Shaping an antibody against SWAP1

The target is SUPPRESSOR-OF-WHITE-APRICOT/SURP RNA-binding domain containing protein 1 (SWAP1) from Arabidopsis thaliana.

Target sequence: LPADVAMELNGVLGNLNGTKESIKSAKIWFMQRSPFAPALAEALRDRVFAMDDSDRQMHIVYLANDILFDSLQRRTNLHEFDNEALAFRPILGSMLGRIYHFPQNKEENQSRLEKILQFWASKEVFDQDTISSLEKEMKSGP

Starting antibody Fv, numbered sequentially along each chain: VH: QVQLQESGPGLVKPSQTLSLTCTVSGYSFTDYYIHWVRQAPGQGLEWMGSINPSGGSTSYNQKFKDRLTISKDTSKNQVVLTMTNMDPVDTATYYCARDYYFGEYYFDYWGHGTLVTVSS VL: DIVMTQTPLSLPVTPGEPASISCRASQSVSSYLAWYQQKPGQAPRLLIYDASNRATGIPPRFSGSGYGTDFTLTINNIESEDAAYYFCQQYDNWPYTFGEGTKVEIK

Co-folded model of the target and the binder:
């Protein structure tokens, strides 16, 4: 990941505050750097692991959700995952698992993460096999 | 069944502070943003602002940012609009509406609205 | 702010006939447009989201179309219960903004 892109990402995440306005701005920035999507997704996962505030961790999950939904609407082949879905798939299980087992707001966050997986299934962001694998990864622990 | 209900005073004097409450039921309070929208008599709808019910982050229409505070009480399933320095031009019906937390940006349920008149 | 212009503002209709309401945005909102129905003394009701998707429980006589700046709500086979106020809302950019509304009346 180029140093200038990594520095910009830190600024973007610093402005992320749980409003839909801030999440959409961050998503727009991310989508403009689509060639870096795998490295950026990995950086988002790493940031969730570094955070000690589950509200801020959840803001990153909302960002990932907004990116995945935007990329889904751009998908050219309904039977293949788009670029951003492919970039997020390998890191989502551990990202969600970190929050799932985080002590702050644990029961509320567990319910939300289970709901977001069902939301992704219902919108066909990922197929059912992928959703089942993500749920298993999320629940298996840190 | 999902229900949103606005409550508060129907009459406020100029320069006073308005406080309106949106009480919700029939769904998990923290799953939806709550928005406030108003409609002056004979005019269109105007979005005022919203609150994330998890953590309390707020977004305000720039027009109102200096006078408007939106807050929540999770234990009561309530969102409160507070607007200072009311003026007769603020006479309107005030609605609350909900918007799904995970990326659906439209309002699937609204309250019935409450009329607030600002007059001496 | 994105200005939403609705036409017509008043629309007299005959039961059994189709009716159309237009909503035009001052800049592209992509597909981020919703349509609402509001009857007197009632809460607004979501009809259409993302320009063309019917909300749960909305009869198939309601349909939406459009992309970018020009959107249409169509009510096929008008029923007397469809007399109401209809308005569009864009949610592409903040602040969210609404059309002026169209009053649909049975003649």
């Amino acid at each position: 990941l180029p140093a200038d892109v990594a520095m910009e990402l830190n600024g973007v995440l610093g402005n992320l505050n749980g409003t839909k306005e801030s999440i959409k701005s961050a998503k727009i920035w991310f989508m403009q750097r689509s060639p870096f999507a795998p490295a950026l997704a990995e950086a988002l996962r790493d940031r969730v692991f570094a955070m000690d505030d589950s509200d801020r961790q959840m803001h990153i999950v909302y960002l990932a959700n907004d990116i995945l939904f935007d990329s889904l609407q751009r998908r050219t082949n309904l039977h293949e995952f788009d670029n951003e879905a492919l970039a997020f798939r390998p890191i989502l299980g551990s990202m969600l698992g970190r929050i799932y087992h985080f002590p702050q707001n644990k029961e509320e966050n567990q319910s939300r993460l289970e709901k977001i997986l069902q939301f992704w299934a219902s919108k066909e962001v990922f197929d059912q096999d992928t959703i089942s694998s993500l749920e298993k990864e999320m629940k298996s622990g840190p | 069944q999902v229900q949103l209900q606005e409550s508060g005073p129907g009459l406020v004097k100029p320069s006073q502070t308005l406080s309106l409450t949106c009480t919700v039921s029939g769904y998990s309070f923290t799953d939806y943003y709550i928005h406030w929208v108003r409609q002056a008599p004979g005019q269109g709808l105007e979005w005022m602002g919203s609150i994330n019910p998890s953590g309390g982050s707020t977004s305000y229409n720039q027009k109102f940012k200096d006078r408007l505070t939106i807050s929540k009480d999770t234990s009561k399933n309530q969102v409160v609009l507070t607007m200072t320095n009311m003026d007769p031009v603020d006479t309107a019906t005030y609605y609350c509406a909900r918007d799904y937390y995970f990326g659906e940006y439209y309002f699937d349920y609204w309250g019935h609205g409450t009329l607030v008149t600002v007059s001496s | 702010d994105i200005v939403m212009t609705q036409t017509p503002l008043s629309l007299p209709v005959t039961p059994g006939e189709p009716a159309s309401i237009s909503c035009r945005a001052s800049q592209s909102v992509s597909s981020y447009l919703a349509w609402y129905q509001q009857k007197p003394g009632q809460a607004p009701r979501l009809l259409i989201y993302d320009a063309s998707n019917r909300a749960t429980g909305i009869p198939p006589r309601f349909s939406g179309s459009g992309y970018g700046t020009d959107f249409t709500l169509t009510i096929n086979n008008i029923e007397s219960e469809d007399a109401a106020y209809y308005f569009c809302q864009q949610y592409d950019n903040w602040p969210y903004t609404f059309g002026e509304g169209t009053k649909v009346e049975i003649k």

Nobody has measured binding here; every structure and outcome is a computed prediction.

Are heavy-chain Y100→L and light-chain W94→F expected to increase affinity for the target?

Prediction: No; a slight decrease is expected. In CDR-H3, leucine keeps the backbone hydrogen bond to target K20 but loses tyrosine's packing against target F119. In CDR-L3, the smaller ring still meets target K20 and E21 but leaves K24. Reduced packing may be the cost, and the starting sequence remains the working design.

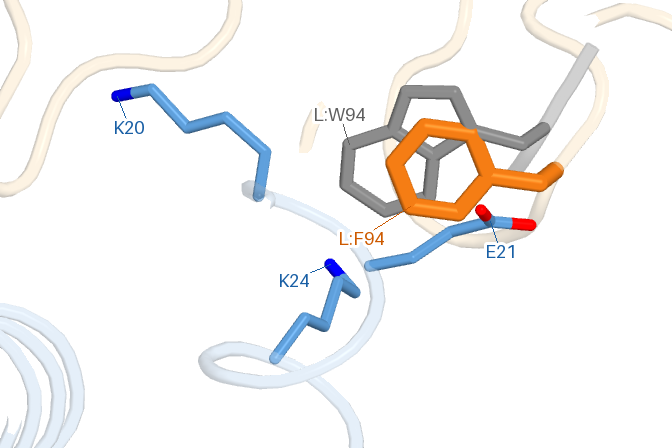
Light-chain W94→F beside target K20, E21 and K24, with the old side chain gray, the new one orange and target residues blue. Each close-up shows one of several predicted models, with close polar atoms joined by dashes; the text goes by what most predictions agree on, which may be fewer bonds.

With heavy-chain Y100→L and light-chain N93→D, does the antibody hold onto the target as well as before?

Prediction: No, it holds on slightly less well. Light-chain position 93 only grazes target K24 either way, so the new acid finds no salt bridge. Leucine again misses target F119, and heavy-chain Y101 loses its hydrogen bond to target Y62. Neither substitution is kept.

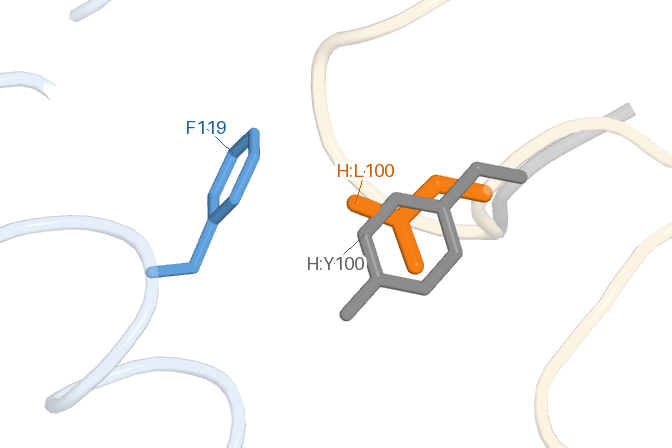
Heavy-chain Y100→L beside target F119.

Does a variant with heavy-chain Y33→W and Y100→L retain, exceed or fall short of the working design's binding?

Prediction: It falls far short and is dropped. In CDR-H1, tryptophan lies against target T19 and K20 but loses tyrosine's hydrogen bond to the target G18 backbone. Since the earlier leucine variants slip only slightly, suspicion falls on the tryptophan.

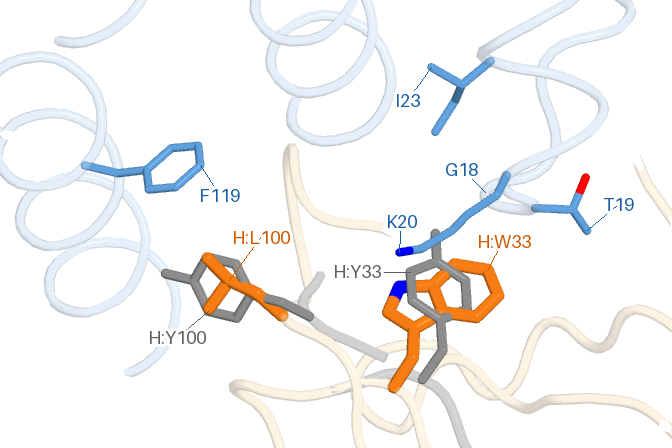
Heavy-chain Y33→W and Y100→L with target G18, T19, K20 and F119.

Would heavy-chain Y100→L with G103→S be a gain or a loss for binding?

Prediction: A loss, so we set it aside. Serine adds contact with target F119, but heavy-chain Y101 loses its bond to target Y62, and light-chain W94 leaves target K24. Glycine may allow a CDR-H3 shape that serine disturbs.

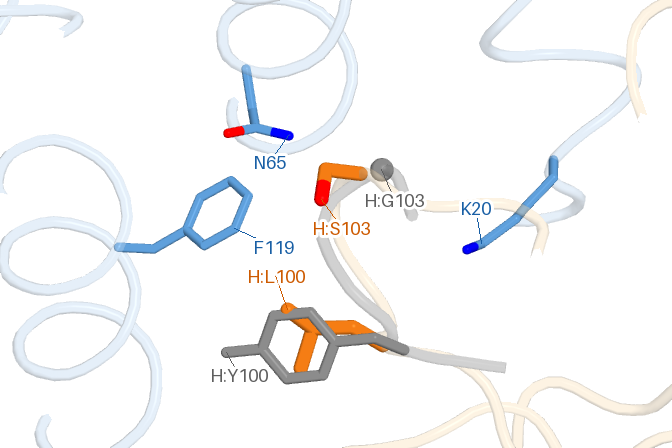
Heavy-chain Y100→L and G103→S with target K20, N65 and F119.

Should we expect higher affinity from heavy-chain N52→D, S57→D, Y100→L and E104→Q together?

Prediction: Yes, an increase is expected. In CDR-H2, D52 gives up the hydrogen bond to the target G18 backbone, while D57 makes one and rests against target N17 and G18. Heavy-chain L100 and Q104 keep their backbone bonds to target K20 but leave F119. The contacts do not clearly explain the gain, and all four substitutions enter the working design.

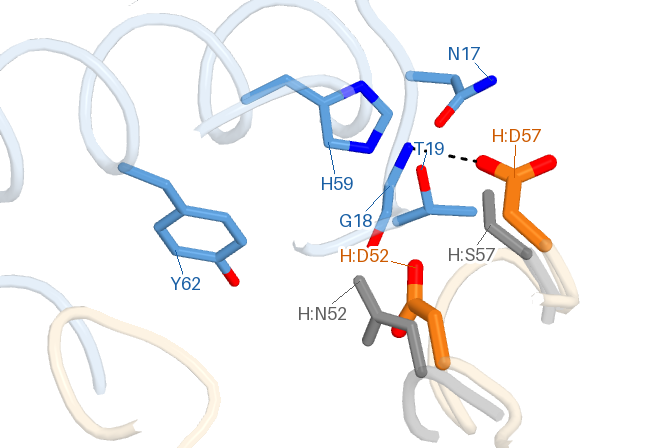
Heavy-chain S57→D and N52→D near target N17, G18 and H59.

Does the heavy-chain Y33→T variant still hold onto the target as well?

Prediction: No, it holds on less well. Threonine loses the bond to target G18 and scarcely reaches K20, while heavy-chain T30 and S54 lose bonds to target R112. This lone substitution suggests that the hydroxyl needs the ring's reach. Tyrosine stays.

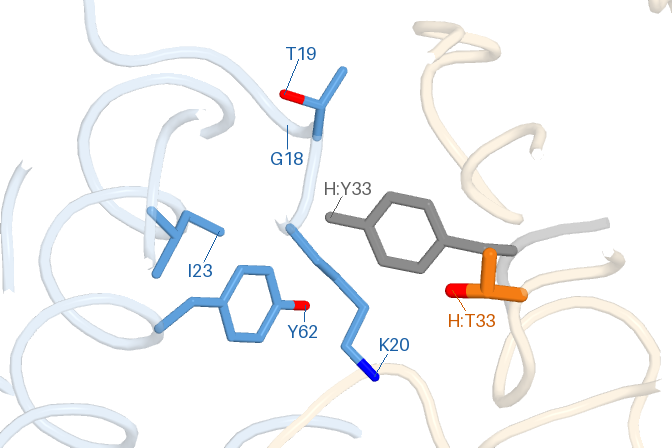
Heavy-chain Y33→T near target G18, T19 and K20.

With heavy-chain S54→R and D57→Q, does binding match, exceed or fall short of the working design's?

Prediction: It exceeds it, and both are kept. Serine's hydrogen bond to target R112 gives way to salt bridges with target D55 and E108 and a hydrogen bond to N109. Glutamine still lies against target N17 and G18, without the backbone bond. Arginine's reach to two acids plausibly outweighs repulsion from target R112, though this step does not separate the substitutions.

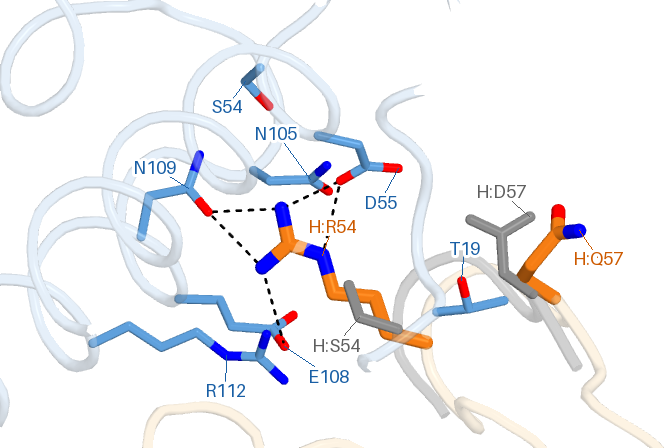
Heavy-chain S54→R and D57→Q with target T19, D55, E108, N109 and R112.

Would heavy-chain S28→D and Y101→F, with light-chain N53→D, be a gain or a loss?

Prediction: A slight loss, and none is adopted. Phenylalanine preserves packing against target Y62, R112, K115 and I116 but lacks the hydroxyl that bonds to the R112 backbone. Neither aspartate finds a firm partner, and heavy-chain T30 loses its hydrogen bond to target E108.

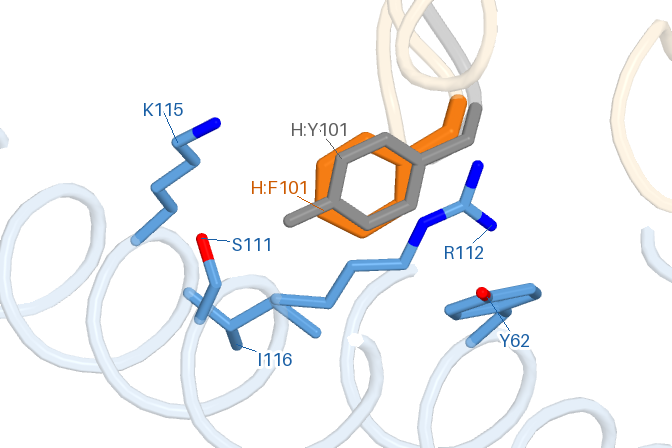
Heavy-chain Y101→F among target Y62, R112, K115 and I116.

Are heavy-chain R54→S, Q57→Y and Q104→E expected to raise affinity?

Prediction: No; a large decrease is expected, so the working design stands. Tyrosine adds contact with target H59, and glutamate keeps the backbone bond to target K20. Serine, however, makes no lasting contact, and losing the salt bridges to target D55 and E108 is the likeliest cause.

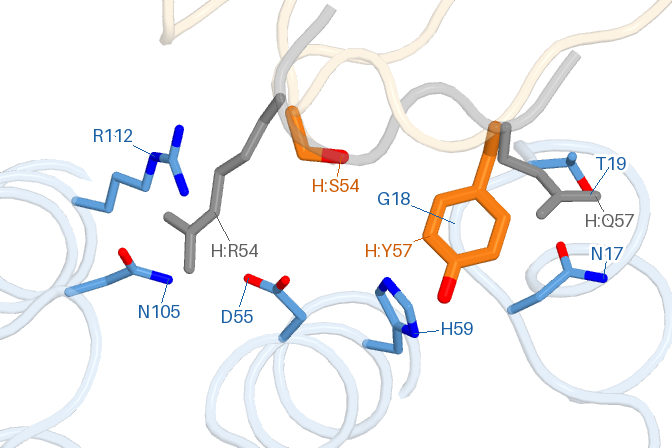
Heavy-chain R54→S and Q57→Y with target N17, G18, D55 and H59.

Given heavy-chain Y101→F plus light-chain D92→E and W94→F, does the antibody hold on as well as before?

Prediction: Yes, and even better. Both phenylalanines keep their predecessors' packing partners, while light-chain E92 loses aspartate's salt bridge and backbone bond to target K24. Elsewhere, heavy-chain S59 and Y105 and light-chain Y32 gain packing against target T19, K24 and F69, respectively. Both ring substitutions also appear in slightly poorer variants, so the benefit may depend on context. All three go forward.

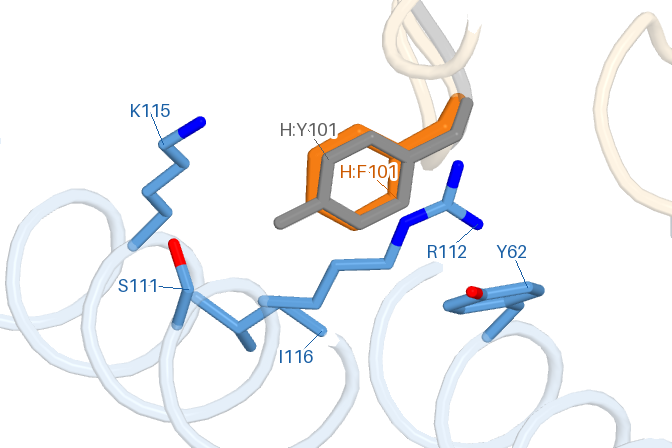
Heavy-chain Y101→F with target Y62, S111, R112, K115 and I116.

Does a variant with heavy-chain S28→D and D52→N and light-chain N53→D retain, exceed or fall short of this binding?

Prediction: It roughly retains it, leaving the working design unchanged. Asparagine restores a hydrogen bond to target G18, but heavy-chain T30 loses its bond to target E108, perhaps an even trade. The new aspartates hardly engage the target.

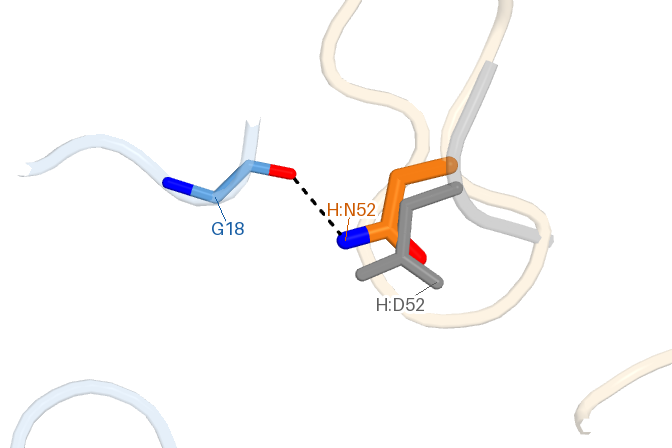
Heavy-chain D52→N beside target G18.

Would heavy-chain S28→D and D52→N be a gain or a loss alongside light-chain S30→D instead?

Prediction: A loss, so none is kept. The same hydrogen bonds are traded. In CDR-L1, where serine has no stable contact, D30 forms a salt bridge with target R74 but sits near target D70. Heavy-chain R54 also loses its bridge to target D55. That loss and repulsion between the acids may outweigh the new pairing.

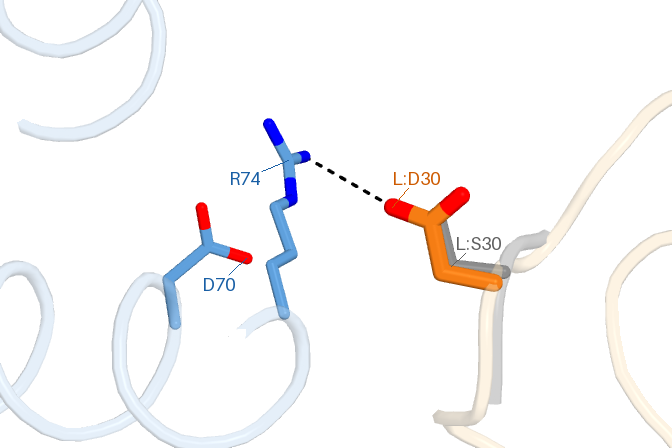
Light-chain S30→D near target D70 and R74.

Is affinity expected to rise with heavy-chain D31→Y and F101→D?

Prediction: No; a large decrease is expected, and both are discarded. Tyrosine exchanges a salt bridge to target K115 for packing and a hydrogen bond to target S111. Aspartate bonds to target Y62 and R112 but abandons the ring's packing against K115 and I116. Burying a charge on this partly nonpolar surface is probably costly, although either substitution could contribute.

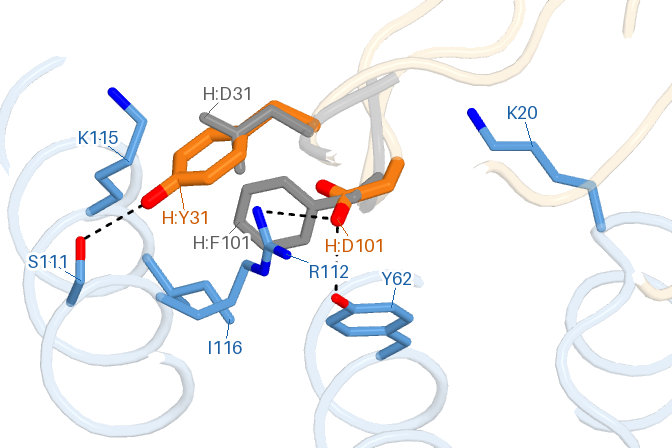
Heavy-chain F101→D and D31→Y with target Y62, S111, R112, K115 and I116.

Does the variant with heavy-chain Y33→E and D52→T hold on as well as the working design?

Prediction: No, it probably holds on less well, and we pass it over. Glutamate touches target K20 without forming a salt bridge, and the bond to target G18 disappears. Threonine's new contact with target T19 seems insufficient to compensate.

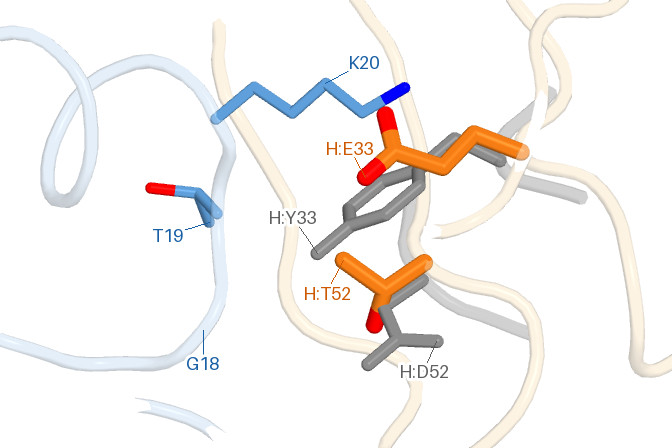
Heavy-chain Y33→E and D52→T near target G18, T19 and K20.

The best design overall carries heavy-chain N52→D, S54→R, S57→Q, Y100→L, Y101→F and E104→Q, with light-chain D92→E and W94→F. It is predicted to bind far better than the start, and its interface is modelled with confidence.

Final sequence: VH: QVQLQESGPGLVKPSQTLSLTCTVSGYSFTDYYIHWVRQAPGQGLEWMGSIDPRGGQTSYNQKFKDRLTISKDTSKNQVVLTMTNMDPVDTATYYCARDLFFGQYYFDYWGHGTLVTVSS VL: DIVMTQTPLSLPVTPGEPASISCRASQSVSSYLAWYQQKPGQAPRLLIYDASNRATGIPPRFSGSGYGTDFTLTINNIESEDAAYYFCQQYENFPYTFGEGTKVEIK

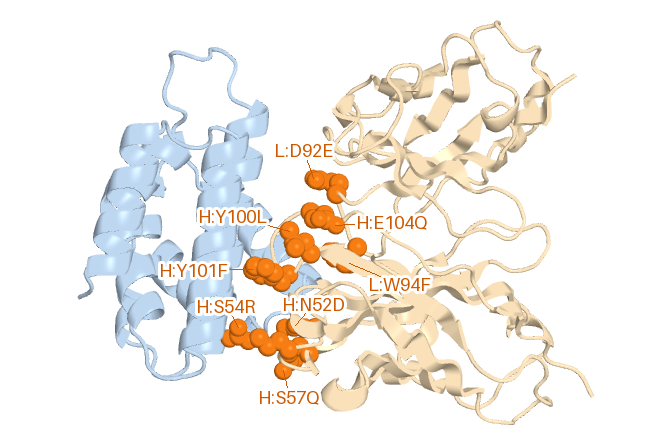
The final complex, with the target pale blue, the binder pale orange and side chains that differ from the start as orange spheres.

So what does SWAP1 want from a binder? On the heavy chain, the predictions favor a long, positive side chain at position 54 for target D55 and E108, and tyrosine at 33 for target G18 and K20. They favor aromatic rings at heavy-chain 101 and 102, which together cover target Y62, I116 and F119. Target K20 is held by the acid of heavy-chain D99, the CDR-H3 backbone, and rings at heavy-chain 105 and light-chain 94.

The predictions argue against replacing heavy-chain Y33. With less certainty, because the substitutions come in groups, they also discourage removing heavy-chain R54, adding a side chain at heavy-chain G103, and placing an acid at heavy-chain 101 or beside target D70.